The target was a YaeQ family protein.

Target sequence: MALKPTIYKVELQLVDMNRDIYTGCKLTLALHPSETQERMMVRLMAFGLNYHPGLQFCKGLSATDEADLWEVAPDGQVHHWIEVGQASADRIRKGVSRSPKVSLYAYGRESDIWWSRSQEAFKALPRVEVWQFNNEQTAQLPALVGRNMSITMTITGNEIYLNQNDLQLTLAFERLL

Starting minibinder sequence: QEDKFEILYNFLQEQAKKSKGKTGKIFKIFAEELKKNGNDKDILKALKKFIKEFLKYVKKKKK

Predicted structure:
Amino acid sequence: MALKPTIYKVELQLVDMNRDIYTGCKLTLALHPSETQERMMVRLMAFGLNYHPGLQFCKGLSATDEADLWEVAPDGQVHHWIEVGQASADRIRKGVSRSPKVSLYAYGRESDIWWSRSQEAFKALPRVEVWQFNNEQTAQLPALVGRNMSITMTITGNEIYLNQNDLQLTLAFERLL
Amino acid sequence: QEDKFEILYNFLQEQAKKSKGKTGKIFKIFAEELKKNGNDKDILKALKKFIKEFLKYVKKKKK
Repeated sequence: MALKPTIYKVELQLVDMNRDIYTGCKLTLALHPSETQERMMVRLMAFGLNYHPGLQFCKGLSATDEADLWEVAPDGQVHHWIEVGQASADRIRKGVSRSPKVSLYAYGRESDIWWSRSQEAFKALPRVEVWQFNNEQTAQLPALVGRNMSITMTITGNEIYLNQNDLQLTLAFERLL
Repeated sequence: QEDKFEILYNFLQEQAKKSKGKTGKIFKIFAEELKKNGNDKDILKALKKFIKEFLKYVKKKKK
């Protein structure tokens, strides 16, 4: 029996200068018992980078047939399957079978090693994007966490600027595939 | 259009408040230009381009 997730509320002001999207979102993030605060916040970053009215956080780690996030069309079909972390190629292949577009946002101290070992498997898959966040910067993301977060997320070029009260963080991302 | 520009406007005003000297004044100018001329598609396009470039400049100066 799994422990209960911890619930966080996020008021997100998204200023995406790359896609010309300016919107406010009220979100609920469930921190799963096996999940770090860093991973939860990387899910929030992926949400902002891929914002769409149909984009949603999935129900969690107990559902092996769910992404970390997905964009669902009005007809119920998955249009975008999004994973965070150092996912296996088998996991991403599952996403490819369920969605016309799959994106992976890798992060963490050993993500360079993970990519060096995994990239040929990902390159063999159709319709897959792979991105990597700067590892030192994702490690700082837990500093934003609180029961009721109010975050301004500004996206321009290959950088995200995060502001909450007096705290300012920067998060760089780059395309690997 | 009102909600879209309101969020960008508020962002620019917050940047102006948190920035000193000329940087703060420039963010304020962007906010006022957005308010005054944001309904003109050509001006809005140019303004967004200037905002984007200025954000890159400010980032380099503050790092």

All structures and all gains or losses in binding were computed predictions, and none was checked by experiment.

## Candidate 1

With p.Lys4Glu/p.Lys17His/p.Lys18Asn, all in helix 1 of the binder, predicted affinity rose sharply over the starting design. Lys4 had formed a salt bridge with target Asp20; Glu4 gave this up but still lay against target Tyr22. Lys18 had hydrogen-bonded to the backbone of target Asn165, whereas Asn18 only grazed target Asn163 and Gln168. Position 17 made no lasting contact in either form.

Elsewhere, binder Ile7 reached target Gln13, and target Thr152 exchanged its packing with binder Phe11 for a hydrogen bond with binder Glu14. The helix may have settled into a better position, although no single substitution could be credited. This candidate became the parent sequence.

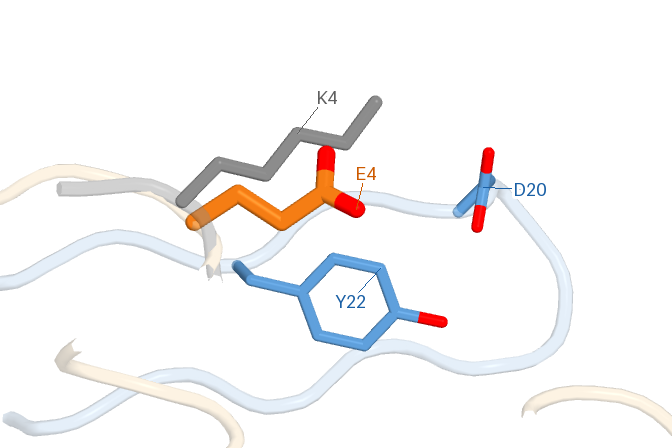
Binder p.Lys4Glu near target Asp20 and Tyr22, with the old side chain in gray, the new one in orange and target residues in blue. Throughout, dashed lines are the polar contacts of just the one model drawn; the text follows the consensus of the predictions, so the two can differ.

## Candidate 2

The calculation disfavored p.Glu14Ser relative to the parent sequence. Glu14 in helix 1 had hydrogen-bonded to target Thr152, but Ser14 held no stable contact. Serine can also form hydrogen bonds, so its shorter reach was the likely problem.

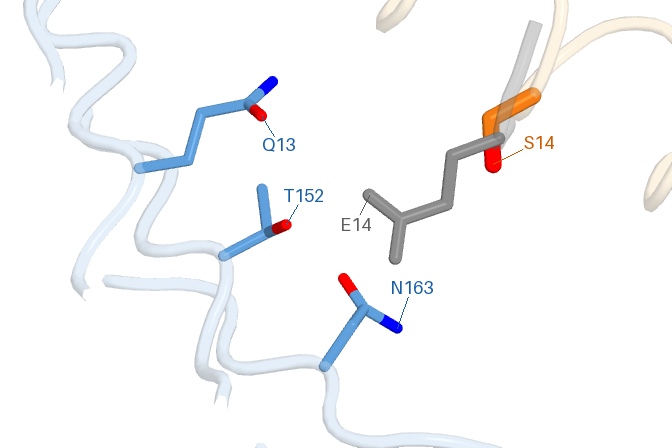
Binder p.Glu14Ser with target Gln13, Thr152 and Asn163.

## Candidate 3

The helix 1 substitution p.Glu4Arg was predicted to be severely damaging. Glu4 had rested against target Tyr22, and with arginine the binder could no longer be placed reliably. Arginine might have been expected to pair with target Asp20, as the original lysine had, so the contacts did not explain the loss.

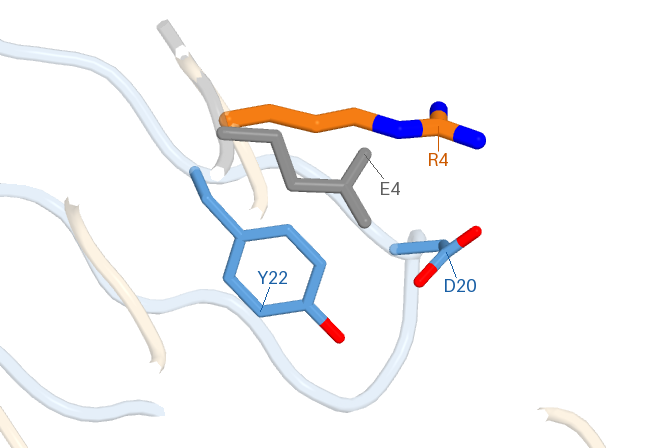
Binder p.Glu4Arg beside target Asp20 and Tyr22.

## Candidate 4

Predicted affinity fell steeply with p.Phe11Arg. The Phe11 ring in helix 1 had covered Val15 and Thr154 on the target's strands, and the variant gave no dependable binding geometry. A flexible, charged side chain was probably ill suited to this patch, where it would shed water without an obvious acidic partner.

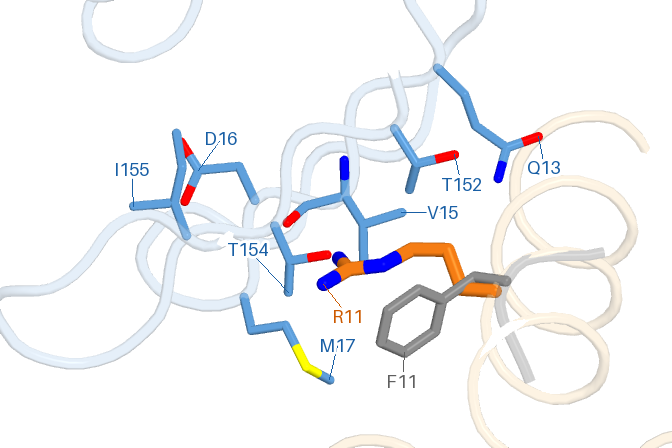
Binder p.Phe11Arg overlaid on the parent pose, near target Val15, Met17, Thr152 and Thr154.

## Candidate 5

The pair p.Phe11His/p.Lys59Asn lowered predicted affinity. His11 kept the packing against target Val15 and Thr154 and added a hydrogen bond to the latter, while Asn59 in helix 3 met target Tyr161 as lysine had. However, binder Ile7, Leu8 and Lys48 lost their packing with target Gln13, Tyr22 and Asp20, respectively. The new hydrogen bond apparently did not offset a looser interface, though the effects of the two substitutions could not be separated.

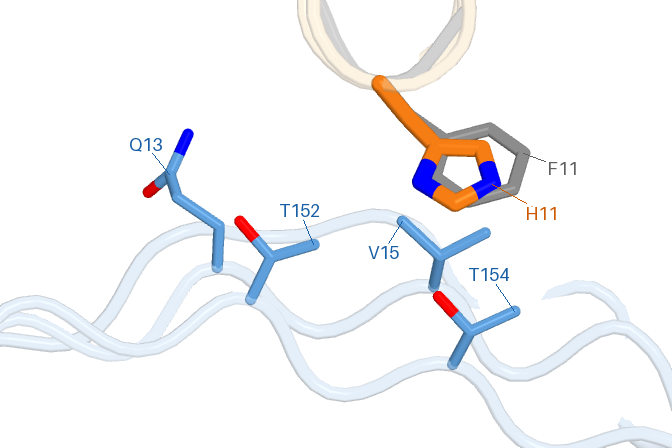
Binder p.Phe11His with target Gln13, Val15, Thr152 and Thr154.

## Candidate 6

The pair p.Ile7Val/p.Lys48Met was favored by the calculation. In helix 1, the smaller Val7 preserved the contacts with target Gln13, Tyr22 and Thr23. In helix 3, Met48 stayed against target Tyr22 but lost the packing and salt bridge that Lys48 had made with target Asp20.

Binder Lys52 took over that salt bridge, and binder Phe11 and Leu55 closed onto target Met17 as binder Ile51 drew away. The gain may have come from better nonpolar packing with the charge pairing preserved, but neither substitution was tested alone. Both were carried into the parent sequence.

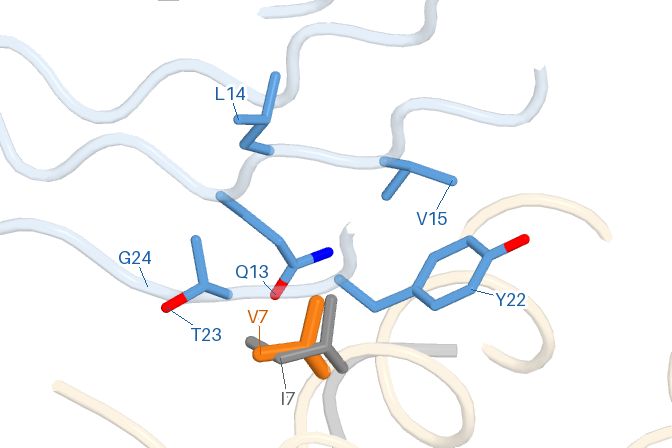
Binder p.Ile7Val among target residues including Gln13, Tyr22 and Thr23.

## Candidate 7

Combining p.Asn10Tyr/p.Phe11Leu/p.Lys59Arg caused a large drop in predicted affinity. In the parent sequence, Asn10 had brushed target Gln13, Phe11 had contacted target Val15, Met17 and Thr154, and Lys59 had leaned on target Tyr161. No trustworthy complex emerged for the variant. Loss of the aromatic ring at position 11 was a plausible cause, but the other substitutions may have contributed.

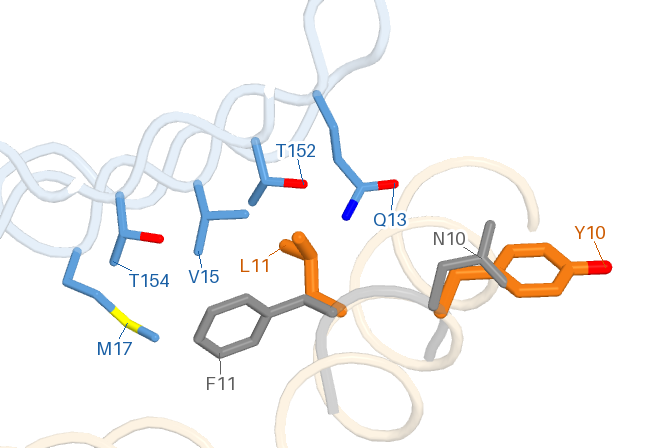
Binder p.Asn10Tyr/p.Phe11Leu overlaid on the parent pose, near target Gln13, Val15, Met17 and Thr154.

## Candidate 8

The substitution p.Glu14Ala was predicted to be damaging. Alanine removed the hydrogen bond from helix 1 to target Thr152 and supplied no persistent contact in its place. Together with the serine result, this suggested that position 14 needed a polar group on a sufficiently long side chain.

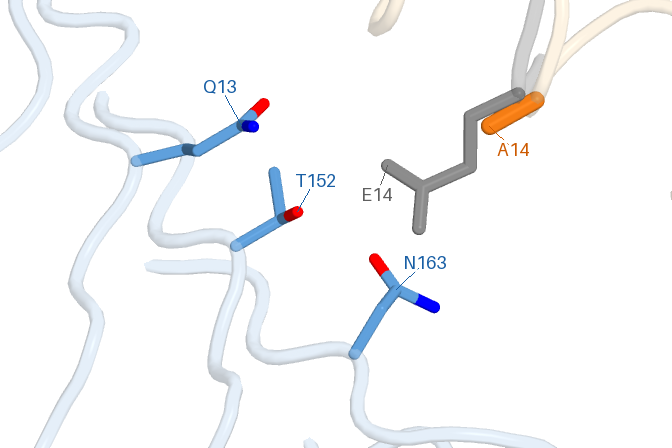
Binder p.Glu14Ala facing target Gln13, Thr152 and Asn163.

## Candidate 9

The calculation strongly disfavored p.Leu8His/p.Asn10Asp/p.Ile51Arg. Leu8 in helix 1 had packed against target Tyr22, while Asn10 and the helix 3 residue Ile51 had only marginal contact with target Gln13 and Met17, respectively. The variant's position on the target was uncertain. Replacing two hydrophobic residues with polar or charged ones may have disturbed the interface or the binder's own fold, but the cause was not isolated.

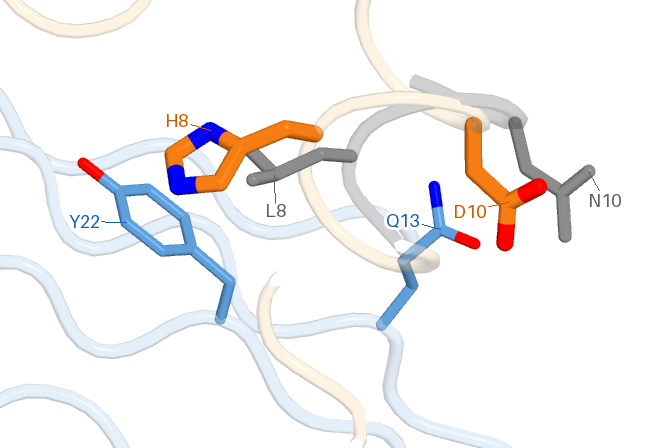
Binder p.Leu8His/p.Asn10Asp overlaid on the parent pose, with target Gln13 and Tyr22.

## Candidate 10

Predicted affinity was essentially unchanged by p.Phe11Tyr, and the parent sequence kept phenylalanine. Tyr11 still covered target Val15 and Thr154, and it traded contact with target Met17 for Thr152. The six-membered aromatic ring common to both residues appeared to be what mattered, with the hydroxyl bringing no net benefit.

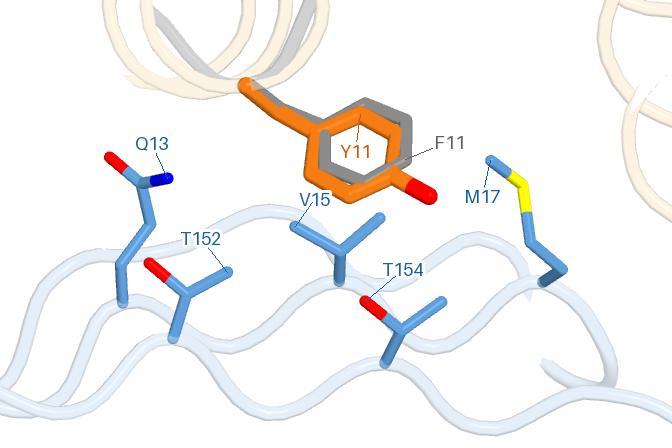
Binder p.Phe11Tyr with target Gln13, Val15, Met17, Thr152 and Thr154.

## Candidate 11

The substitution p.Glu14Gln was predicted to be tolerated, performing about as well as the parent sequence, and was not adopted. Glutamine matches glutamate in length and retained the hydrogen bond to target Thr152. Given the losses with serine and alanine, reach and hydrogen bonding seemed more important here than negative charge.

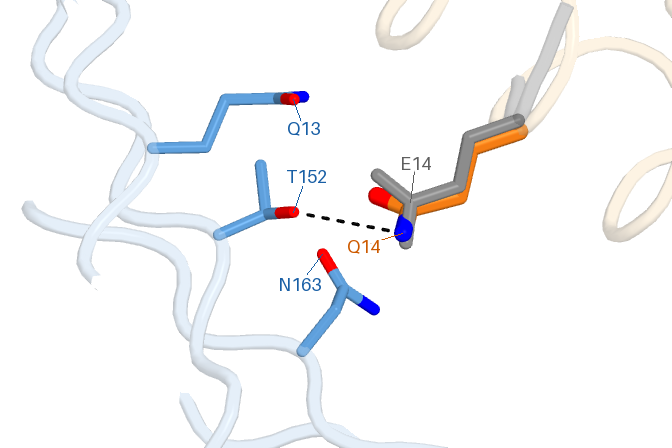
Binder p.Glu14Gln beside target Gln13, Thr152 and Asn163.

## Candidate 12

With p.Lys52Arg in helix 3, predicted affinity fell. Like lysine, Arg52 lay against target Met17 and formed a salt bridge with target Asp20, and it added a hydrogen bond to the Met17 backbone. These contacts did not account for the decline, a reminder that an extra hydrogen bond need not improve a design.

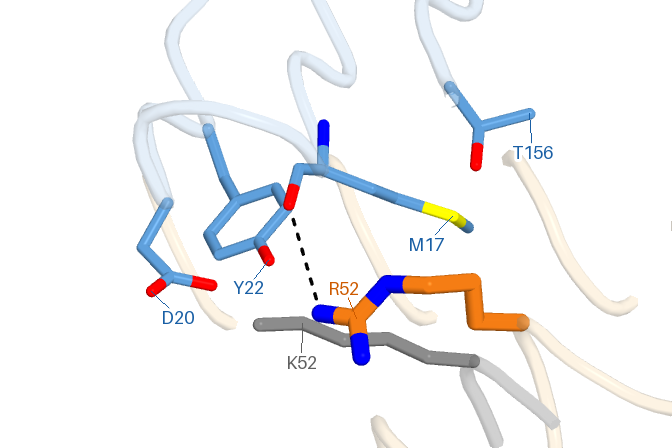
Binder p.Lys52Arg with target Met17, Asp20, Tyr22 and Thr156.

## Candidate 13

The helix 3 pair p.Ile51Val/p.Lys52Asp was predicted to be highly damaging. Ile51 had only skimmed target Met17, whereas Lys52 had packed against it and paired with target Asp20. The variant could not be positioned with confidence. Putting a negative charge near that aspartate probably turned attraction into repulsion, although a contribution from Val51 could not be excluded.

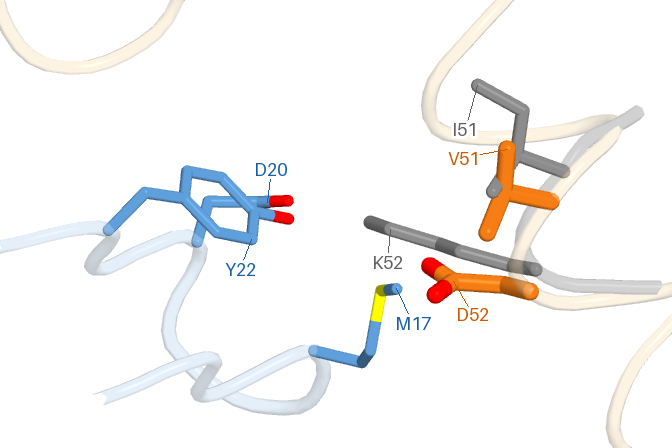
Binder p.Ile51Val/p.Lys52Asp overlaid on the parent pose, with target Met17, Asp20 and Tyr22.

## Candidate 14

Near the end of helix 3, p.Lys59Val was disfavored by the calculation. Both side chains contacted target Tyr161, so no lost partner explained the result. Lysine's long aliphatic chain may lie along the ring better than short, branched valine, which also tends to be less suited to a helix.

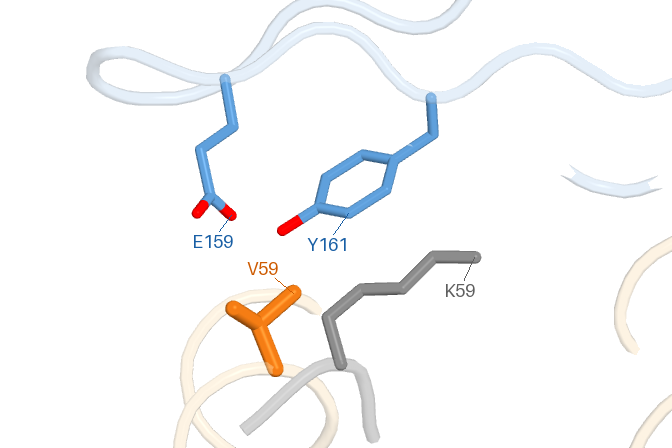
Binder p.Lys59Val near target Glu159 and Tyr161.

## Candidate 15

With p.Leu55Phe in helix 3, predicted affinity rose markedly. Leu55 had contacted only target Met17; Phe55 kept that contact and extended to target Thr154, Thr156 and Tyr161. Binder Asp3 also gained a hydrogen bond to the backbone of target Gly24. The larger, flat ring probably covered strand surface that leucine could not reach. This substitution entered the parent sequence.

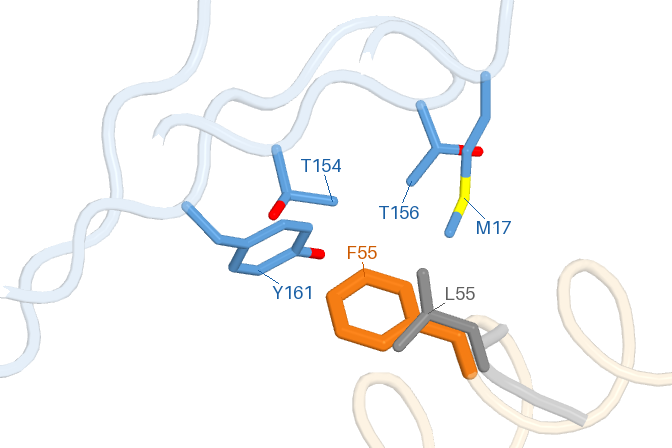
Binder p.Leu55Phe with target Met17, Thr154, Thr156 and Tyr161.

## Candidate 16

The substitution p.Ile51Ala reduced predicted affinity. Neither residue at this helix 3 position held a consistent target contact, and binder Asp3, Val7 and Asn18 actually gained packing with target Thr23, Gln13 and Gln168, respectively. The interface therefore offered no clear explanation. Isoleucine may instead have supported the packing between the binder's own helices.

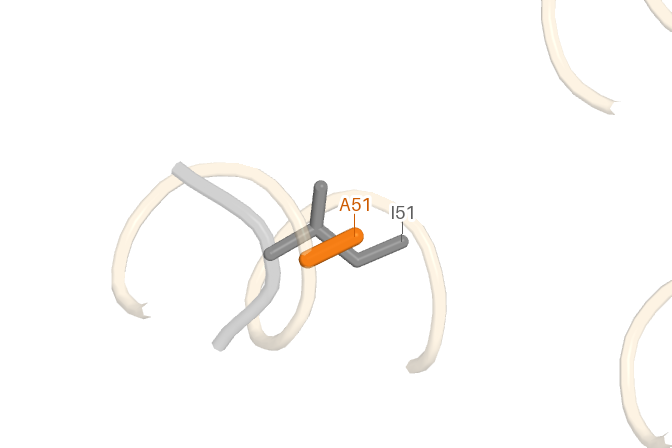
Binder p.Ile51Ala, with no target residue near enough to be drawn.

## The resulting design

Candidate 15 was the best design overall, carrying p.Lys4Glu/p.Ile7Val/p.Lys17His/p.Lys18Asn/p.Lys48Met/p.Leu55Phe. Its predicted affinity was far above that of the starting design, and its interface was modelled with confidence.

Final sequence: QEDEFEVLYNFLQEQAHNSKGKTGKIFKIFAEELKKNGNDKDILKALMKFIKEFFKYVKKKKK

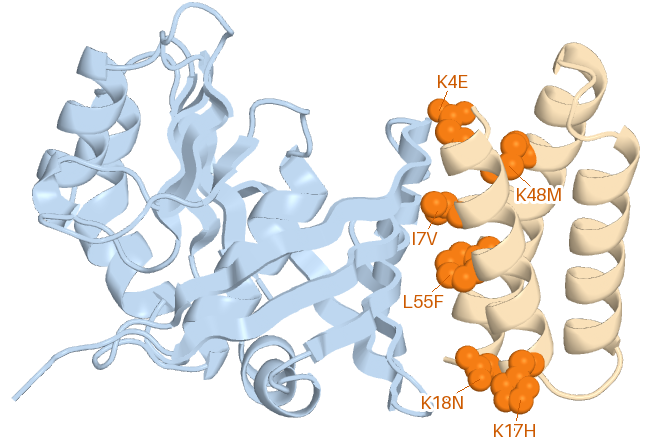
The whole final complex, with the target in pale blue, the binder in pale orange and side chains that differ from the start as orange spheres.

The predictions favored a binder that laid aromatic rings from helices 1 and 3 across the target's strands. Position 11 was best served by phenylalanine or tyrosine over target Val15 and Thr154, and position 55 by phenylalanine against target Met17, Thr154, Thr156 and Tyr161. Around target Tyr22, the favored design placed Glu4 and the nonpolar Val7, Leu8 and Met48, although those three were never varied alone.

Among the polar residues, the calculation preferred glutamate or glutamine at position 14 to reach target Thr152, lysine at 52 to pair with target Asp20, and lysine at 59 alongside target Tyr161. In the final model, binder Asp3 also hydrogen-bonded to target Thr23 and Gly24, and binder Lys63 paired with target Glu159, but neither position was tested.

The predictions argued against arginine at binder positions 4, 11 and 52, short side chains at 14, valine at 59 and alanine at 51, even though that last position lacked a stable target contact. Histidine or leucine at 11 and aspartate at 52 also appeared in disfavored candidates, but only alongside other substitutions, so the evidence against them was less direct.